Designing a minibinder against a HIT family hydrolase

Target, a HIT family hydrolase from Bacillaceae: MYQENCPYCNVNADEEQEIVLENETCYFIQKESEQQVLQGSGLIIPKLHKRDVFELSEQEWKDSRDLLLGAKKILDQKFAPDGYSVGWNTGRAGGQSIFHAHLHVIPRFKDEPLTGKGIRYWIKQKENKRK

Starting binder: QRDPELRLSPREERIARAAFGGLDYQTRYANYAKVYRKKHGRPAPRTLRAYLEIALEHMRDKGLEDFQPESYARIRRALAALR

Nothing here is measured: all structures and effects on binding are computed predictions.

Q: What do Asn31Gln and Leu64Ile do to the starting binder?

A: They are expected to reduce affinity greatly. Asn31 lies against target Ile19 and hydrogen bonds to its backbone, while Leu64 rests on target Leu21 and Ile74. The variant cannot be placed reliably. A longer amide may overshoot the backbone, though either substitution could be responsible.

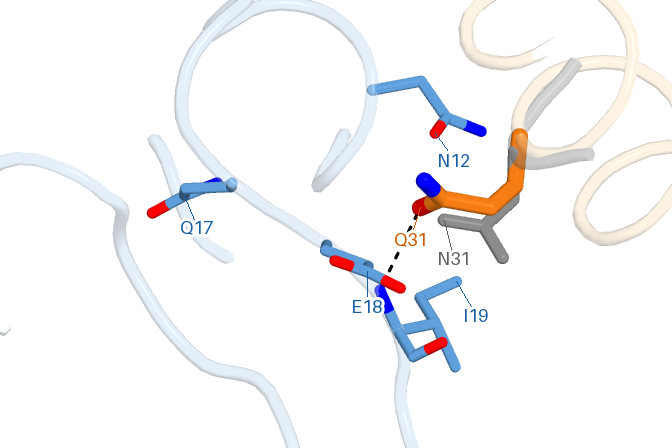
Asn31Gln is shown with the old side chain gray, the new one orange, and target Asn12, Gln17, Glu18 and Ile19 blue. Each close-up shows one of several predicted models, with close polar atoms joined by dashes; a bond that most other predictions lack is treated as absent in the text.

Q: What about Asn31Thr with Val35Asn?

A: Predicted affinity falls steeply. Both sit in the binder's second helix, and their new contacts are uncertain. Threonine may be too short to reach target Ile19, and asparagine replaces a nonpolar side chain that leans on target Glu18.

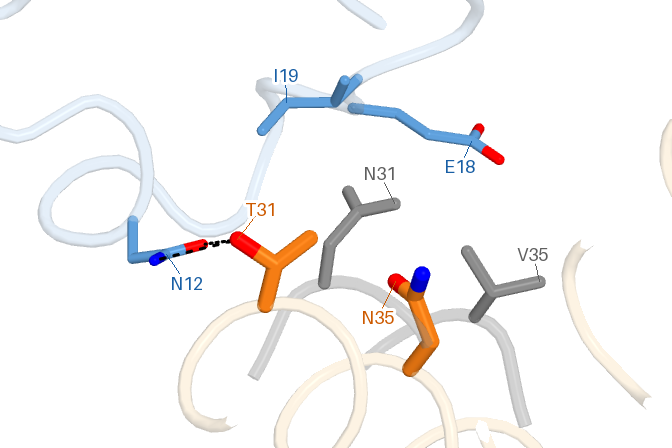
Asn31Thr and Val35Asn appear with target Asn12, Glu18 and Ile19.

Q: How do Arg28Lys, Lys62Pro and Gln68Asn fare?

A: They are expected to reduce affinity sharply. Arg28 and Lys62 originally form salt bridges with target Glu22 and Glu18, respectively, while Gln68 only grazes the target. No dependable complex emerges. Proline may distort the binder's third helix, and lysine lacks arginine's broad charged group.

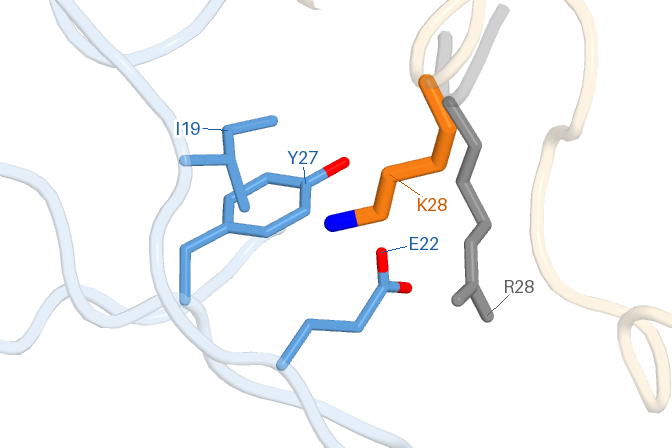
Arg28Lys is overlaid on the earlier pose beside target Ile19, Glu22 and Tyr27.

Q: What follows from Lys34Ser, Val35Lys and Arg37Lys?

A: Affinity is expected to drop, though less severely. Lys34 hydrogen bonds to the backbone of target Asp14 and Gln17, and Arg37 pairs with target Glu15. Serine probably cannot span the same distance, but the variant's position is too uncertain to tell.

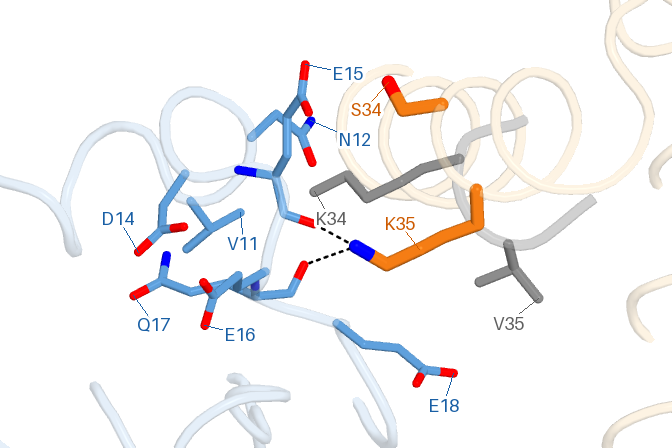
Lys34Ser and Val35Lys appear with target Asp14, Glu15, Gln17 and Glu18.

Q: And Arg28Glu, Lys34Met and Phe67Leu?

A: A large reduction in affinity is predicted, with no clear binding arrangement. Glutamate may repel target Glu22, methionine cannot donate lysine's hydrogen bonds, and leucine offers less surface where Phe67 meets target Leu21, Gly70 and Lys73. The starting binder remains the best design so far.

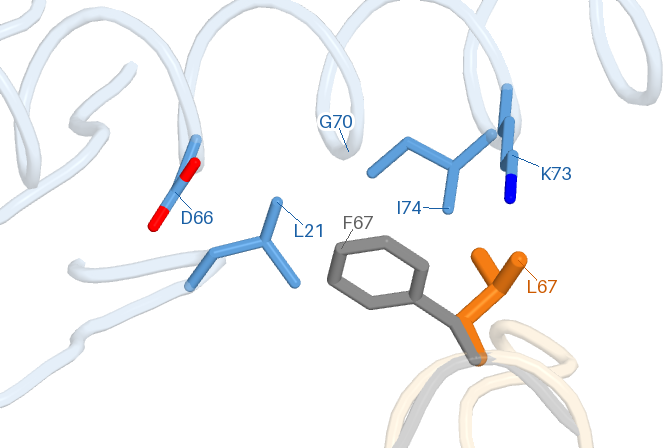
Phe67Leu is overlaid on the earlier pose beside target Leu21, Gly70 and Lys73.

Q: What happens with Asp3Leu, Lys62Asn and Phe67Gln?

A: This trial is expected to enhance affinity, and all three substitutions carry forward. Lys62 pairs with target Glu18 but also sits near the positive target Lys78. Asn62 gives up the salt bridge and hydrogen bonds to that lysine, plausibly relieving repulsion. Gln67 keeps the contact with target Lys73, and binder His58 now meets target Val20. Position 3 has no lasting contact before or after. No single substitution can take the credit.

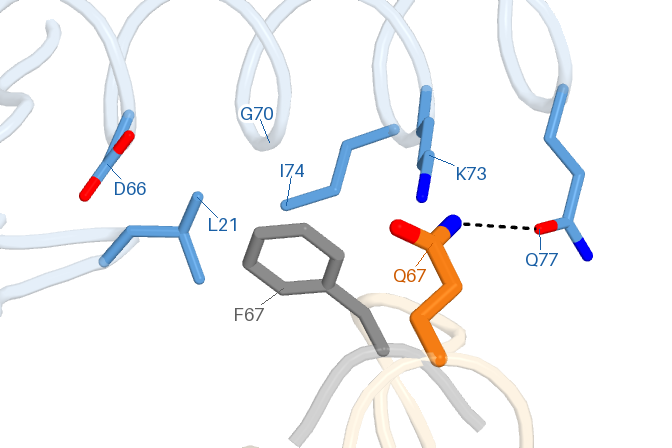
Phe67Gln appears with target Leu21, Gly70 and Lys73.

Q: Building on that, what do Phe20Gln, Leu23Phe and Thr27Arg do?

A: They are predicted to enhance affinity, making this the best design so far. In a binder loop, Phe23 extends leucine's contact with target Glu22 to target Asn23. Arg27 keeps its backbone hydrogen bond to target Asn12, adds a salt bridge to target Glu22, and both touches and hydrogen bonds to target Tyr27, although the positive target Lys47 is close. Position 20 stays out of steady contact. Binder Lys34 shifts a hydrogen bond to the backbone of target Asn12, and Gln67 gains one to the backbone of target Gly70. Fuller coverage around target Glu22 may contribute.

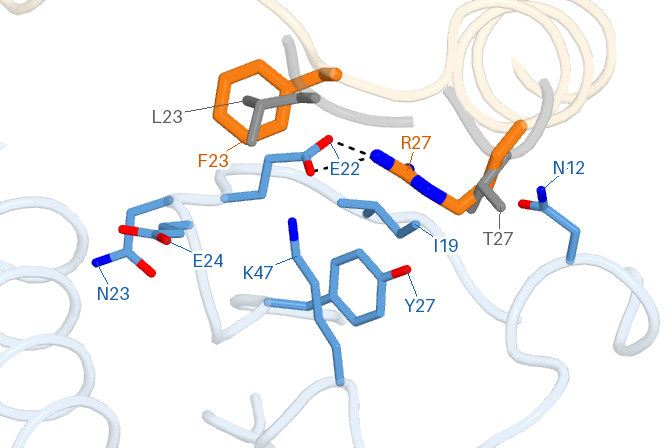
Thr27Arg and Leu23Phe appear with target Asn12, Glu22, Asn23, Tyr27 and Lys47.

Q: How does this design respond to Leu3Phe, Phe23Ala and Asn31Pro?

A: Its predicted affinity drops greatly. Leu3 by now touches target Asn12, but the variant's contacts cannot be assigned. Alanine removes the ring beside target Glu22, while proline removes the amide that bonds to target Ile19 and may bend the helix.

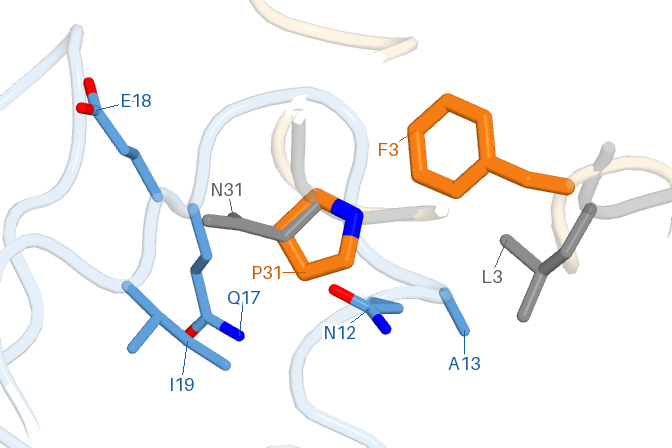
Asn31Pro and Leu3Phe are overlaid on the earlier pose beside target Asn12 and Ile19.

Q: What about Phe23Arg, Leu64Ile and Gln67Tyr?

A: They are expected to reduce affinity substantially. Tyr67 reaches target Leu21 and hydrogen bonds to the backbone of target Asp66 instead of Gly70. However, Arg23 makes no stable contact, Ile64 loses target Ile74, and binder Arg28 no longer lies snugly against target Glu22. These losses may outweigh anything the tyrosine adds.

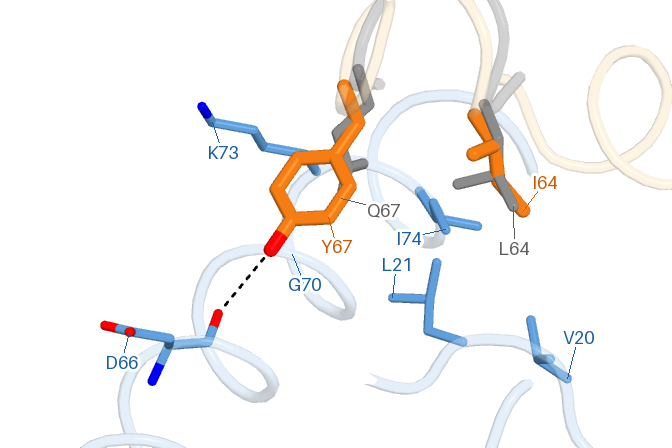
Gln67Tyr and Leu64Ile appear with target Leu21, Asp66, Gly70 and Ile74.

Q: What do Arg28His, Ala30Leu and Asp61Leu bring?

A: Much lower affinity is expected, and the variant's placement is unresolved. Histidine is shorter than arginine and mostly neutral, so it probably loses the salt bridge to target Glu22. Ala30 and Asp61 only brush target Asn12 and Lys78, which says little about the leucines.

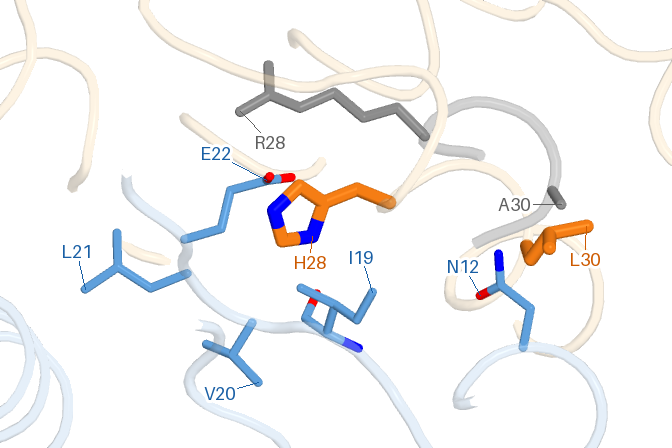
Arg28His and Ala30Leu are overlaid on the earlier pose beside target Asn12 and Glu22.

Q: What if Phe23Leu is paired with Arg37Tyr?

A: The pair is predicted to reduce affinity greatly. Leu23 keeps target Glu22 but loses target Asn23, and Tyr37 forfeits the salt bridge to target Glu15 without finding another partner. The ring at 23, the charge at 37, or both appear important.

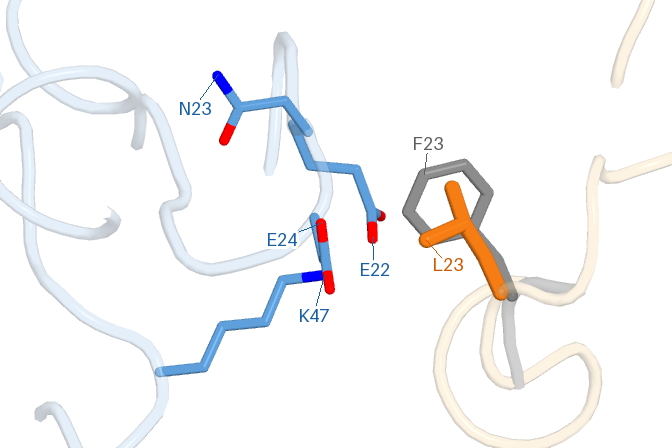
Phe23Leu appears with target Glu22 and Asn23.

Q: How do Phe23Arg, Asn62Arg and Arg76Lys compare?

A: Expected affinity is far lower, with no trustworthy fit. Phe23 again loses its ring, and Arg62 may restore repulsion where asparagine hydrogen bonds to target Lys78. Arg76, in the binder's fourth helix, has no regular contact to lose.

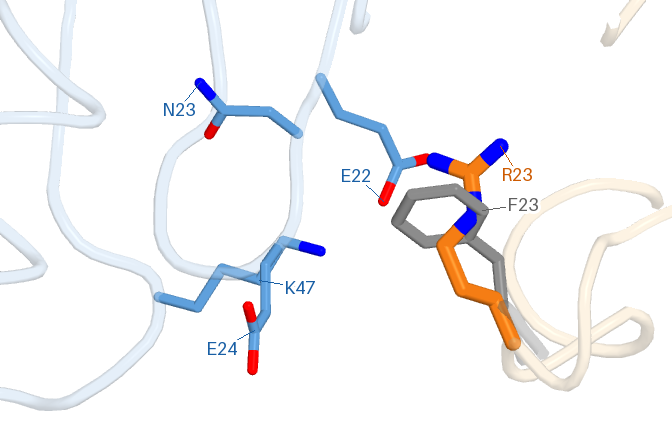
Phe23Arg is overlaid on the earlier pose beside target Glu22, Asn23 and Lys47.

Q: What comes of Arg28Ile with Lys38Arg?

A: They are expected to reduce affinity sharply. Isoleucine cannot form the salt bridge to target Glu22. Lys38 bonds to the backbone of target Glu15 and pairs with target Glu32, and arginine keeps its charge but alters the geometry. Without a reliable complex, its effect is unclear.

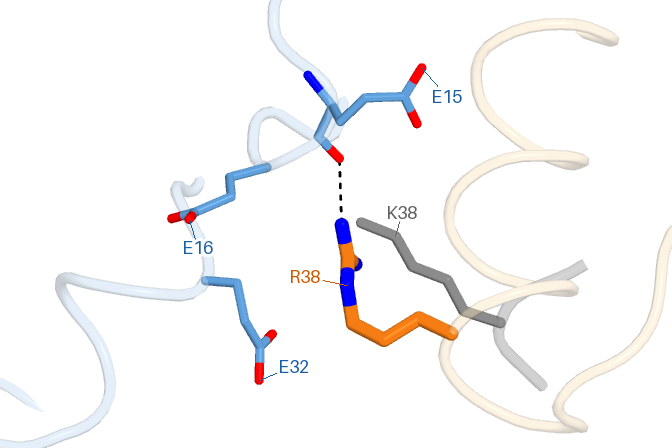
Lys38Arg appears with target Glu15, Glu16 and Glu32.

Q: And Arg28Lys, Asn31Leu and Leu64Met?

A: Modelled affinity falls greatly, and the new contacts are unknown. Leucine's side chain cannot hydrogen bond to target Ile19. Lysine may fit target Glu22 less well, and methionine changes the shape offered to target Leu21 and Ile74.

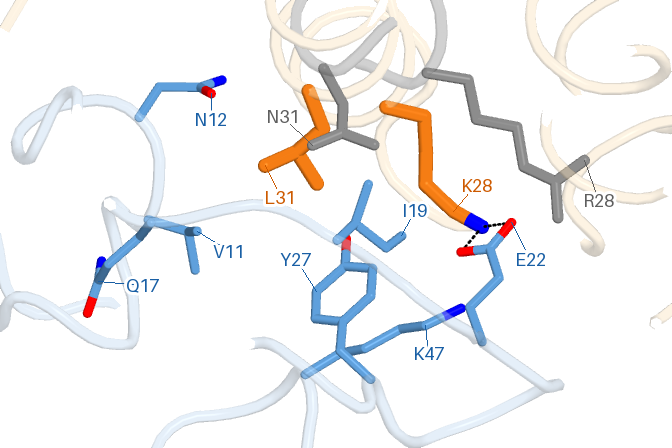
Asn31Leu and Arg28Lys appear with target Ile19 and Glu22.

Q: What is the effect of Leu3Ile, Phe23Tyr and Arg28Glu?

A: A steep loss of affinity is predicted, with no settled arrangement. The first two are modest changes beside target Asn12 and Asn23. Reversing the charge opposite target Glu22 is a plausible cause, though this trial does not isolate it.

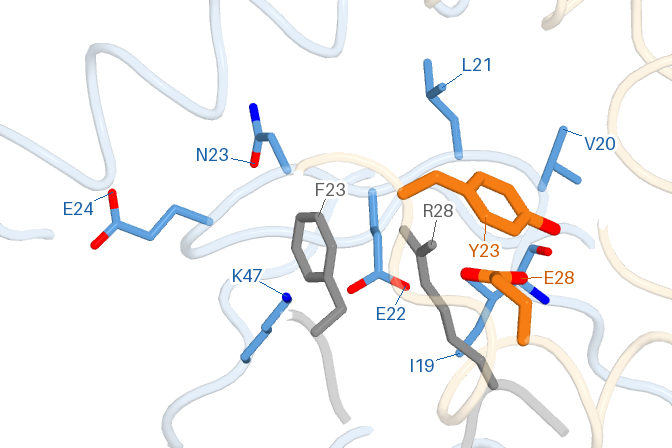
Phe23Tyr and Arg28Glu are overlaid on the earlier pose beside target Glu22 and Asn23.

Q: The best design so far still dates from the Thr27Arg trial. What do Tyr51Phe and Asn62Trp do to it?

A: They are expected to enhance affinity, and both are kept. Asn62 contacts target Val20 and Lys78, whereas Trp62 spreads across target Glu18, Val20, Gln30 and Lys78 and hydrogen bonds to that glutamate. A broad, uncharged ring with a hydrogen bond donor seems to suit this mixed patch. The backbone of binder Asp61 gains a hydrogen bond to target Lys78, while Leu64 loses target Ile74. Position 51 makes no consistent contact, but an indirect contribution is possible.

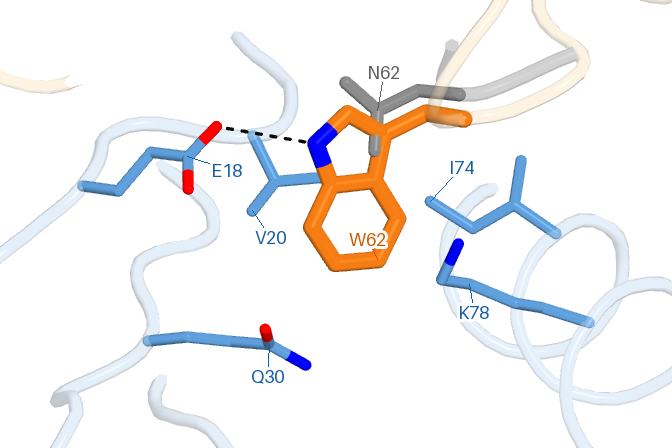
Asn62Trp appears with target Glu18, Val20, Gln30 and Lys78.

Q: What happens with Arg27Ser and Leu64Ile?

A: Predicted affinity is essentially unchanged, and neither is kept. Ser27 gives up target Glu22 and Tyr27 but adds a hydrogen bond to target Asn12 and removes a positive charge near target Lys47. Binder Ala30 and Lys34 settle against target Asn12, while Arg28 loosens against target Glu22. Gains and losses may cancel. Ile64 still touches target Leu21, suggesting that isoleucine need not explain the earlier losses.

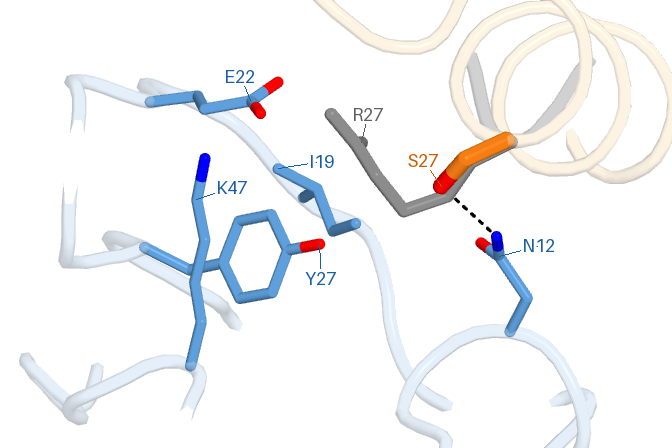
Arg27Ser appears with target Asn12, Glu22, Tyr27 and Lys47.

The best design overall carries Asp3Leu, Phe20Gln, Leu23Phe, Thr27Arg, Tyr51Phe, Lys62Trp and Phe67Gln. Its interface is confidently modelled, and its predicted affinity is far above that of the starting binder.

Final binder: QRLPELRLSPREERIARAAQGGFDYQRRYANYAKVYRKKHGRPAPRTLRAFLEIALEHMRDWGLEDQQPESYARIRRALAALR

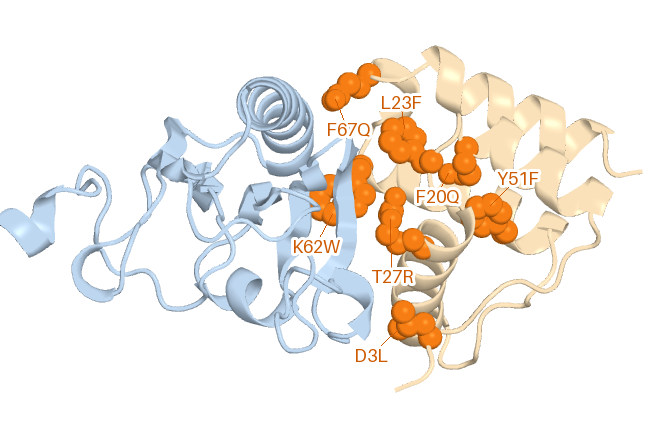
The final complex shows the target in pale blue and the binder in pale orange, with side chains that differ from the start as orange spheres.

The predictions favor a binder whose second helix meets the target's acidic side chains and exposed backbone. Binder Arg28, Arg37 and Lys38 supply positive charges for target Glu22, Glu15 and Glu32, respectively. The short amide of binder Asn31 and the long reach of Lys34 provide hydrogen bonds to the target backbone, and Val35 rests on target Glu18. Position 27 appears to accept arginine or serine.

Around that helix, the predictions favor phenylalanine at 23 over target Glu22 and Asn23, an uncharged hydrogen bonding residue at 62, preferably tryptophan, a nonpolar side chain at 64 on target Leu21, and glutamine at 67 beside target Lys73. They disfavor variants that replace binder Arg28, Asn31 or Phe23, strip the charge from 34 or 37, put a positive charge at 62, or place proline in the contacting helices. Because every trial combines substitutions, each of these preferences is an inference.